The target is a DUF1795 domain-containing protein from Winogradskyella: MKKLIFLFVLTFSFIAFSQVNKLNFEDVKFDIEVDESIYIHKKENSYFTETQSSAMQFNLLPKSYGELKKRMLESQKESYKEEIEINDVKMLLMRTTQVNDDVEYTIAIYCKEINTNSTLVLNSFYKTEEEKIMKPLIEKAVLSAKLKE

The starting design is a 74-residue minibinder: SLLRLLRRLLRRLRLERLRRSSAPGLLLIALLTILQLLDPDDFDEFELILLLFARLLSFAEELYDPSRRRKRAR

A model of the two together, with the target as the first chain:
């Protein structure tokens, strides 16, 4: 019984991983204005600083902005979540903090409409003490992000 | 079983890559936040969950790239 369940989970994971390759990042590219003097490392729509103290990872979700907003507002989990507006562009913002090795980090997730049926999702973190420097860089990047032709 | 798979992947990520950098763990927390907006019982949304985990694992493997970690305590 447990061996069959384990094989099913492995088979399903392999099938899903194969479909990830079909939906893979090679066909979805973004144009993003990133300060590459600070985020010097880049791979597959992911950017991180030299010491890996901050990172940005951009994803495309085939879910409308309105659907994600509805689900966020209907969520009963107590967390920082709101709709914000940056330069007249509406975005969803979810934030939390985490202490790792006595350093507090802010984890910020932005969702921005990219087209009618999909949403750009930015997963990011930075040292909370560096927020005045890092938050503007992250928000400029998410604001600039567009699907590449 | 989906929760078991996710827990197993998180355990592997936690034991190996989190010890070497905070970045995979912090991105995992961001991923868990997004997962509350997705329904894992929906097959199409389950595929999105696996995609996000694959991206996280790819990122974690980059953190152990020797060319990017050439200044490892030397």
């Amino acid at each position: 019984m447990k061996k069959l369940i384990f094989l099913f989970v492995l088979t399903f994971s392999f099938i899903a991983f194969s479909q990830v390759n079909k939906l893979n990042f090679e066909d979805v590219k973004f144009d993003i204005e990133v300060d590459e003097s600070i985020y010097i490392h880049k791979k597959e729509n992911s950017y991180f600083t030299e010491t890996q103290s901050s990172a940005m990872q951009f994803n495309l979700l085939p879910k409308s902005y309105g659907e994600l907003k509805k689900r966020m507002l209907e969520s009963q989990k107590e967390s920082y979540k709101e709709e914000i507006e940056i330069n007249d562009v509406k975005m969803l913002l979810m934030r939390t903090t985490q202490v790792n090795d006595d350093v507090e980090y802010t984890i910020a997730i932005y969702c921005k409409e990219i087209n009618t049926n999909s949403t750009l999702v930015l997963n990011s973190f930075y040292k909370t003490e560096e927020e005045k420097i890092m938050k503007p860089l992250i928000e400029k990047a998410v604001l600039s992000a567009k699907l590449k032709e | 079983s989906l929760l078991r798979l996710l827990r197993r992947l998180l355990r592997r990520l936690r034991l190996e890559r989190l010890r070497r950098s905070s970045a995979p763990g912090l991105l995992l927390i961001a991923l868990l936040t997004i997962l509350q907006l997705l329904d894992p019982d929906d097959f199409d949304e389950f595929e999105l969950i696996l995609l996000l985990f694959a991206r996280l694992l790819s990122f974690a493997e980059e953190l152990y790239d020797p060319s990017r970690r050439r200044k490892r305590a030397r």

The site is a stretch of target strands flanked by helices and loops. The binder's second helix lies along a hydrophobic patch that includes the target's Met94, Ile107, Ile109 and Phe125. Its third helix crosses more polar ground, from the target's Lys63 past Asn59 to Lys43 and Phe48. Below, spelled-out residues belong to the binder, and three-letter names belong to the target unless marked otherwise. All structures and binding effects here are computed, with no experimental measurements behind them.

The first design changes alanine 23 to leucine, arginine 55 to glutamate and glutamate 62 to aspartate. The alanine, in helix 2, touches Phe125. In helix 3, the arginine lies against Phe25 and Gln57 and hydrogen bonds to Asn59, while glutamate 62 pairs with Lys43. The combination is predicted to diminish binding. No reliable bound structure emerges, so the cause is hard to assign.

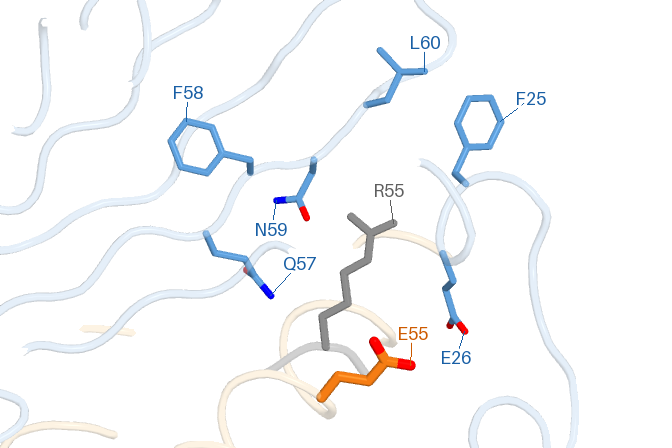
Arginine 55 to glutamate near Phe25, Gln57 and Asn59, with the old side chain gray, the new one orange and target residues blue. Each close-up shows one of several predicted models, with close polar atoms joined by dashes; the text counts only contacts that most of the models share.

Next come leucine 5 to glutamine, at a helix 1 position with no steady target contact, and arginine 68 to glutamate, where helix 4 touches Phe48. Predicted binding is about the same, and the starting design stays. The binder shifts and neither new residue holds a contact, suggesting that the arginine's is dispensable.

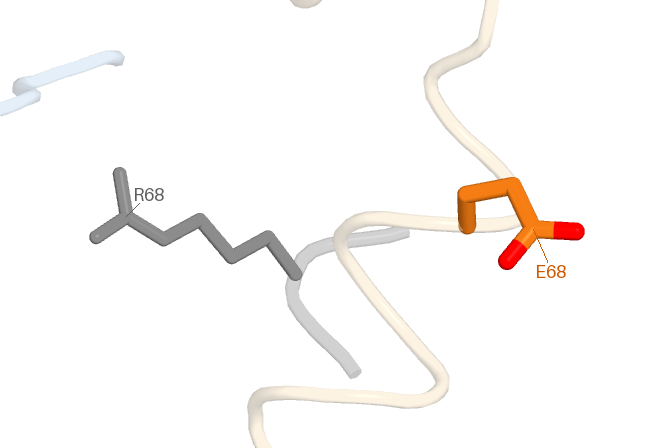
Arginine 68 to glutamate, with the old binder laid onto the new pose and no target residue close enough to draw.

Leucine 37 to methionine is paired with leucine 48 to isoleucine. The first leucine nestles among Leu68, Arg71, Met72 and Met94, and the second meets Leu61 and Pro62. This design is expected to be a weaker binder, and it cannot be placed with confidence. Both mutations preserve hydrophobicity, so shape may matter at one or both positions.

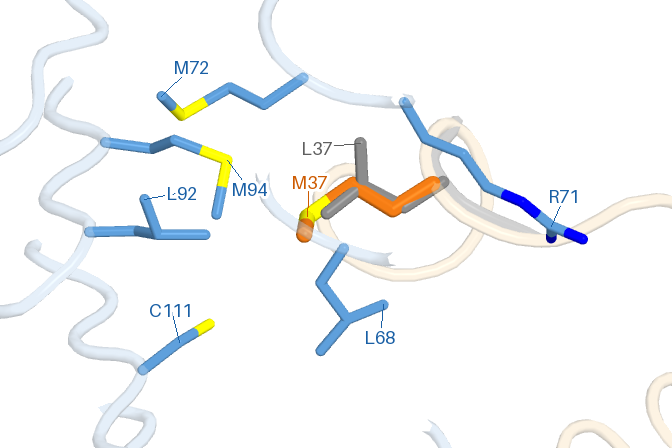
Leucine 37 to methionine among Leu68, Arg71, Met72 and Met94.

Another design combines serine 21 to alanine, phenylalanine 43 to tryptophan and arginine 55 to leucine. The loop serine hydrogen bonds to Gln52 and the arginine to Asn59, while the phenylalanine has no regular partner. The set is computed to be unfavorable. Losing polar side chains could be responsible, though the pose is too uncertain to tell.

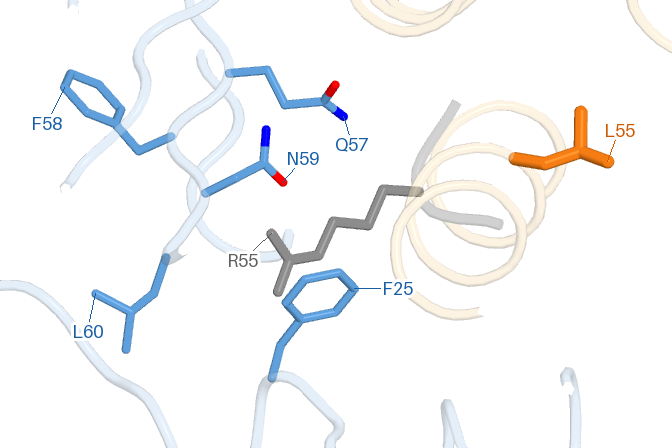
Arginine 55 to leucine near Phe25, Gln57 and Asn59, overlaid on the earlier pose.

Phenylalanine 59 to tyrosine adds a hydroxyl to a helix 3 ring resting on Ser46, Phe48 and Ala55. The computed effect is neutral, and the mutation is not kept. In a shifted pose, the tyrosine meets Lys43 and hydrogen bonds to Glu44, while leucine 27 picks up Phe48. The trade appears roughly even.

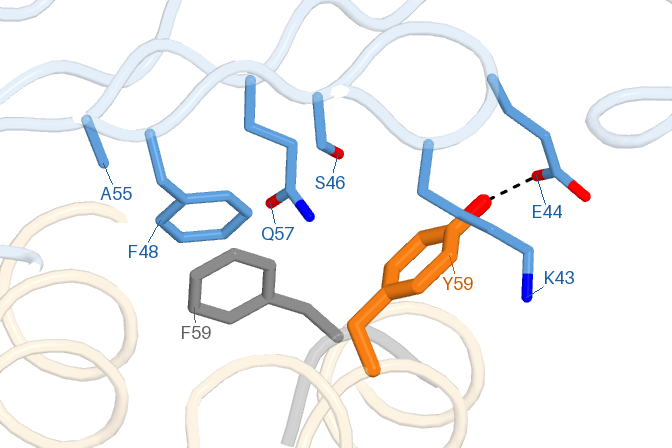
Phenylalanine 59 to tyrosine beside Lys43, Glu44 and Phe48.

Leucine 50 to tyrosine, at a helix 3 position without a steady contact, comes with arginine 55 to leucine, again at the residue facing Phe25, Gln57 and Asn59. Together they are predicted to diminish binding, leaving no dependable pose. Suspicion falls on losing the arginine, although the tyrosine could contribute.

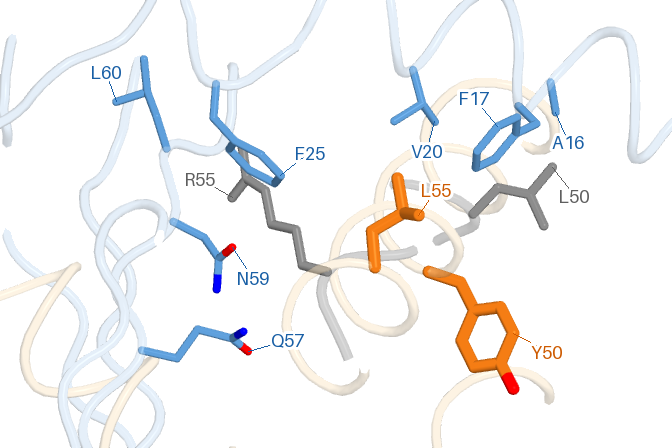
Arginine 55 to leucine and leucine 50 to tyrosine on the earlier pose, near Phe17, Val20, Phe25 and Asn59.

The next mutations are arginine 4 to isoleucine, alanine 23 to isoleucine and arginine 55 to valine. Position 4 has no stable partner, position 23 touches Phe125, and position 55 bonds to Asn59. A weaker binder than the start is expected, with its placement unresolved. Beta-branched residues tend to suit helices poorly, which may add to the cost of any lost contacts.

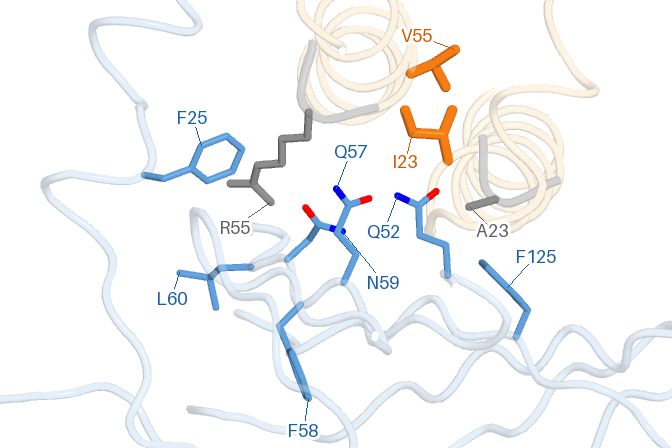
Arginine 55 to valine and alanine 23 to isoleucine on the earlier pose, with Phe25, Asn59 and Phe125.

Isoleucine 34 to threonine and leucine 51 to arginine make two hydrophobic positions polar. The isoleucine, in helix 2, contacts Ile109 and Val121, and the leucine, in helix 3, contacts Val20 and Phe25. The pair is predicted to boost binding greatly, giving a new best design so far.

The binder shifts, with the threonine hydrogen bonding to Asn123 and the arginine lying against Glu26, despite the nearby positive charge of Lys22. Aspartate 42 gains a salt bridge to Lys63, and glutamate 45 escapes the like charge of Glu67, though serine 21 loses its bond to Gln52. Better polar matching probably helps, but neither mutation can be credited alone.

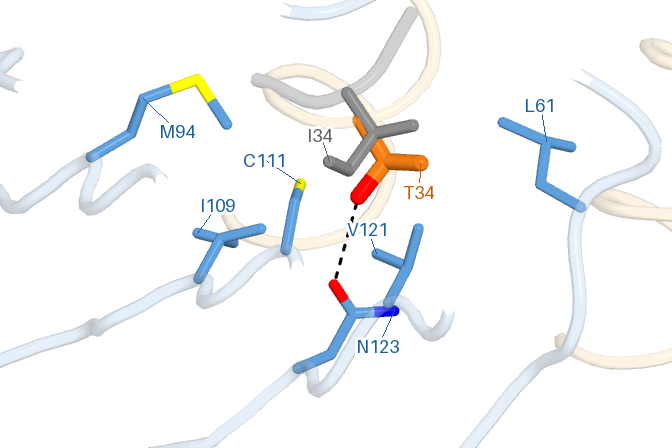
Isoleucine 34 to threonine beside Ile109, Val121 and Asn123.

On this new background come alanine 30 to lysine, leucine 37 to lysine and glutamate 47 to leucine. The alanine touches Ile109 and Asn123, leucine 37 sits among Leu68, Met72 and Met94, and the glutamate pairs with Lys22. The result is computed to be strongly unfavorable. No trustworthy pose is available, but putting charges into hydrophobic surroundings while removing a salt bridge is plausibly expensive.

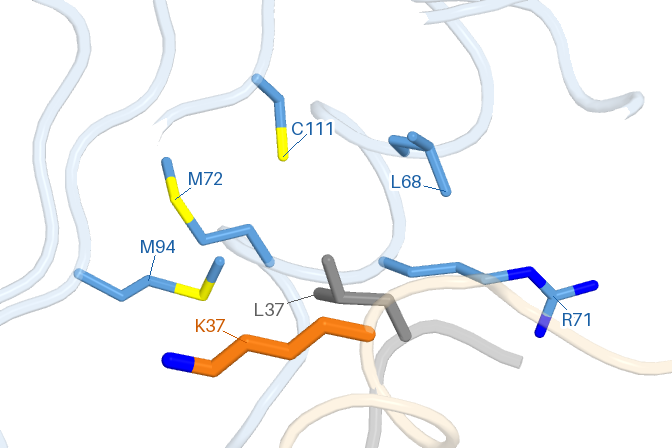
Leucine 37 to lysine on the earlier pose, surrounded by Leu68, Arg71, Met72 and Met94.

Aspartate 39 to asparagine, arginine 51 to tryptophan and phenylalanine 59 to leucine arrive together. The loop aspartate forms a salt bridge with Arg71, the binder's arginine meets Glu26, and the ring covers His41, Lys42, Lys43, Ser46 and Phe48. This is expected to be a much weaker binder. Its position on the target is uncertain, though lost charge pairing and reduced packing are both candidate causes.

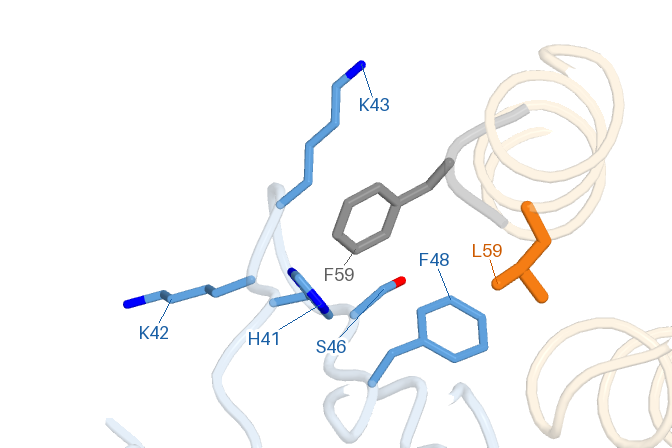
Phenylalanine 59 to leucine on the earlier pose, facing His41, Lys43 and Phe48.

Leucine 52 to phenylalanine enlarges a helix 3 residue that touches Glu26 and Asn59 and has a backbone hydrogen bond with Gln57. The mutation is predicted to diminish binding. The ring keeps those contacts, but leucine 27 loses Phe48 and alanine 30 loses Ile109. Extra bulk here may disturb the seating of helix 2.

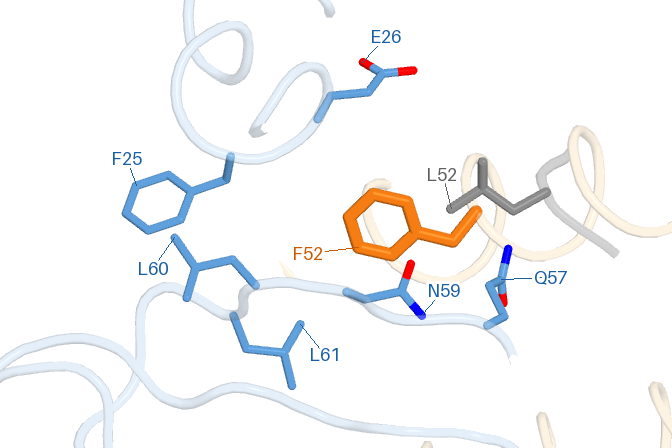
Leucine 52 to phenylalanine near Glu26, Gln57 and Asn59.

Aspartate 39 to glutamine replaces the loop's salt bridge partner for Arg71 with a longer, neutral side chain. It is computed to be favorable and joins the best design so far. The glutamine only grazes Lys63 and Arg71, but glutamine 36 gains a backbone hydrogen bond with Arg71. The benefit may come from how the neighboring end of helix 2 settles.

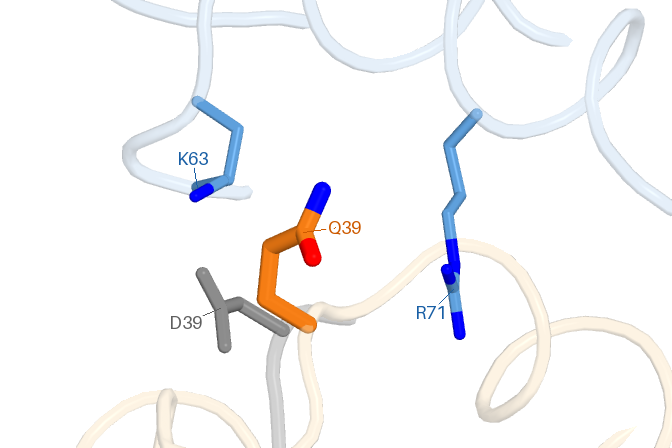
Aspartate 39 to glutamine beside Lys63 and Arg71.

With that glutamine in place, leucine 52 to phenylalanine is tried again, the leucine still meeting Glu26, Gln57 and Asn59. Once more, a weaker binder is expected. Local contacts survive, while leucine 27 parts from Phe48, leucine 38 from Leu61 and glutamine 36 from Arg71. The repeat supports the idea that a ring here fits at the expense of contacts elsewhere.

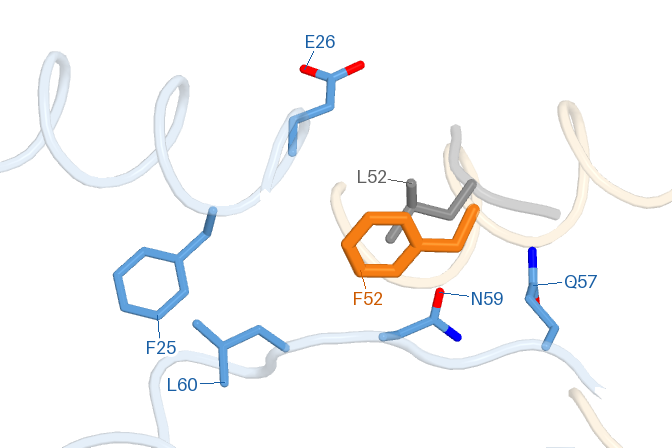
Leucine 52 to phenylalanine with Phe25, Glu26, Gln57 and Asn59.

One helical turn along, leucine 56 to tryptophan alters a residue lying against Phe48 and Gln57. Predicted binding hardly moves, so the leucine stays. The tryptophan also reaches Ala55, Met56 and Asn123, but alanine 23 loses Phe125 and alanine 30 loses Asn123, perhaps canceling the gain.

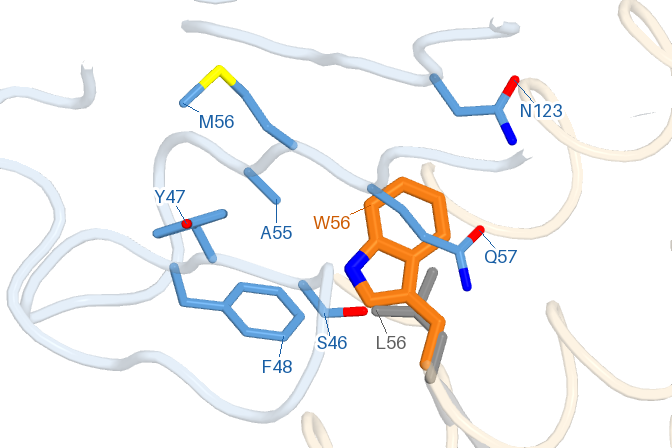
Leucine 56 to tryptophan among Phe48, Ala55, Met56, Gln57 and Asn123.

Leucine 26 to phenylalanine is combined with arginine 55 to phenylalanine. The leucine contacts Gln98, Tyr105, Ile107 and Phe125, and the arginine by now forms salt bridges with Glu26 and Asp27. These mutations are predicted to diminish binding sharply. In a shifted pose, the ring at 26 keeps most of its neighbors, while the ring at 55 meets Phe25, Lys43, Glu44 and Ser46. The missing salt bridges are a likely cost, though their effect is not isolated.

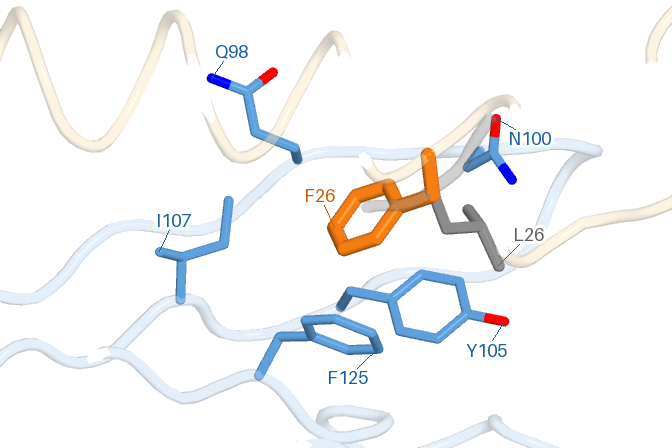
Leucine 26 to phenylalanine near Tyr105, Ile107 and Phe125, with the old binder laid onto the new pose.

Leucine 56 to aspartate puts a small, charged residue at the position touching Phe48 and Gln57. The change is computed to be about neutral and is not carried forward. The aspartate retains only Gln57, and other contacts rearrange, with arginine 55 reaching Glu44. Since tryptophan is tolerated too, this side chain's identity seems to matter little.

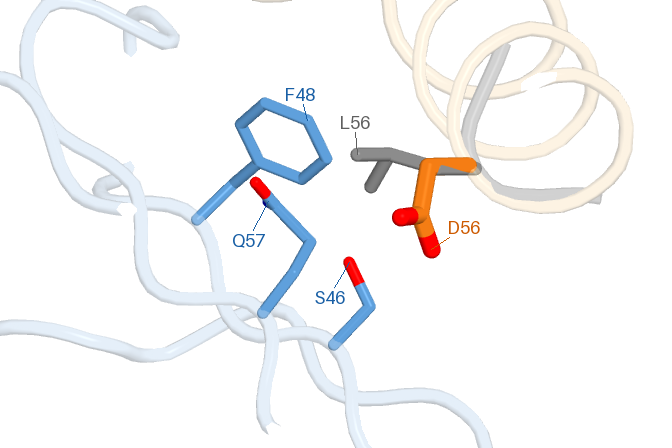
Leucine 56 to aspartate near Ser46, Phe48 and Gln57.

The next design makes leucine 27 to isoleucine, glutamine 36 to glutamate and glutamine 39 to proline. The leucine rests on Phe48 and Phe125, glutamine 36 has its backbone bond with Arg71, and glutamine 39 brushes Lys63 and Arg71. It is expected to be a stronger binder and becomes the best design so far.

As the pose adjusts, the glutamate forms a salt bridge with Lys77 and a backbone hydrogen bond with Ser75. The proline's backbone bonds to Arg71, while the isoleucine only skims Phe48 and Phe125. The new charge pair and a stiffer loop could both help, but their shares cannot be separated.

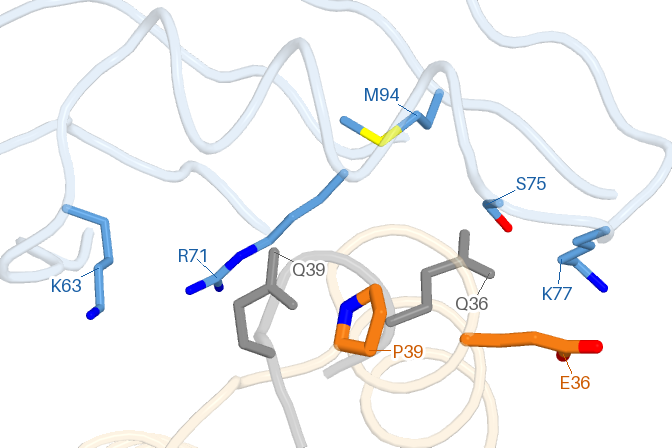
Glutamine 36 to glutamate and glutamine 39 to proline near Arg71, Ser75 and Lys77.

Arginine 20 to isoleucine accompanies alanine 30 to arginine. Both original residues make only light contact, the first with Asp101 and the second with Ile107 and Ile109. The pair is computed to be highly unfavorable. The isoleucine finds no steady partner, and the new arginine presses against Ile107, Asn123 and Phe125. The binder moves, separating threonine 33 from Ile109 and leucine 38 from Met72, which suggests too little room at position 30.

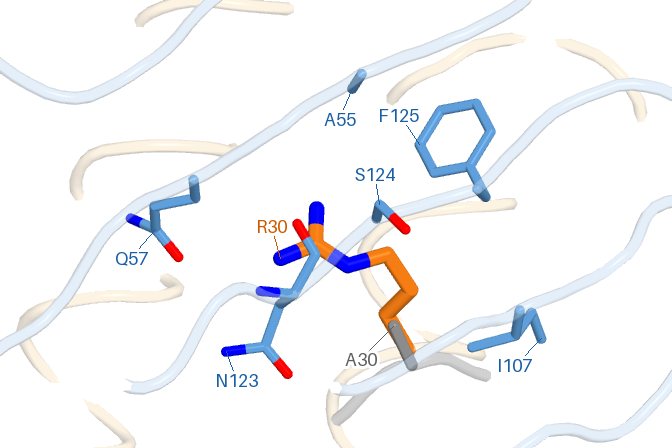
Alanine 30 to arginine beside Ile107, Asn123 and Phe125.

Leucine 26 to phenylalanine, leucine 38 to phenylalanine and arginine 51 to histidine form another design. Leucine 26 touches Tyr105 and Phe125, leucine 38 tucks against Leu68, Met72 and Met94, and the arginine lies along Glu26. A far weaker binder is predicted. The larger rings may crowd the hydrophobic patch, but without a credible pose that remains a guess.

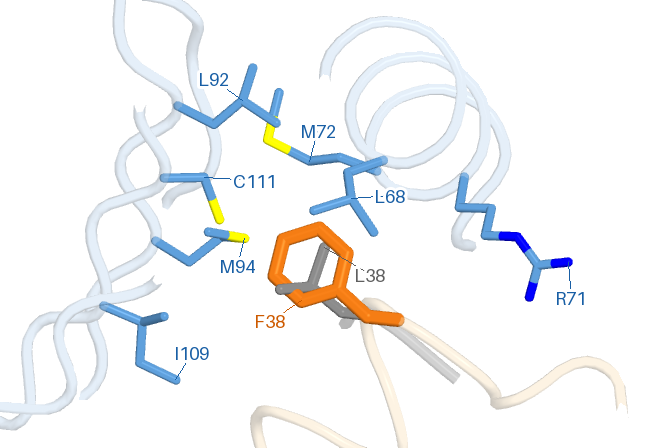
Leucine 38 to phenylalanine among Leu68, Met72 and Met94.

The best design overall carries leucine 27 to isoleucine, isoleucine 34 to threonine, glutamine 36 to glutamate, aspartate 39 to proline (by way of glutamine) and leucine 51 to arginine. Its interface is modeled with confidence, and it is expected to be a much stronger binder than the start.

Its sequence is: SLLRLLRRLLRRLRLERLRRSSAPGLILIALLTTLELLPPDDFDEFELILRLFARLLSFAEELYDPSRRRKRAR

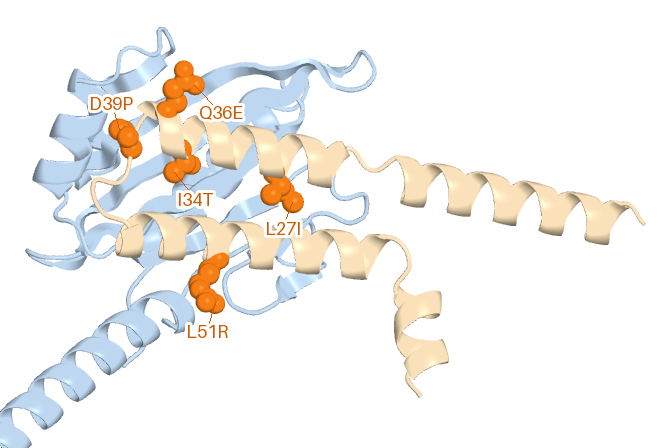
The final complex, with the target pale blue, the binder pale orange and side chains that differ from the start as orange spheres.

For this target, the predictions favor moderately sized side chains along helix 2 and the following loop. Leucine 26 and isoleucine 29 cover the area around Tyr105, Ile107 and Phe125, and leucines 37 and 38 gather around Met94. Polar residues fit where they have partners, as threonine 34 does with Asn123 and glutamate 36 with Lys77, while position 39 does well with a neutral residue.

Around helix 3, the favored design matches the target's charges. Acidic residues at binder positions 41, 42 and 45 face Lys63 and Arg71, and arginines 51 and 55 face the acidic patch around Glu26. An aromatic ring at 59 covers the surface near Lys43, while position 56 is permissive.

The predictions argue most directly against phenylalanine at binder position 52. With less certainty, because these mutations come in groups, they also discourage replacing arginine 55, putting long, positively charged side chains at 30 or 37, and enlarging the residues at 23, 26 or 38.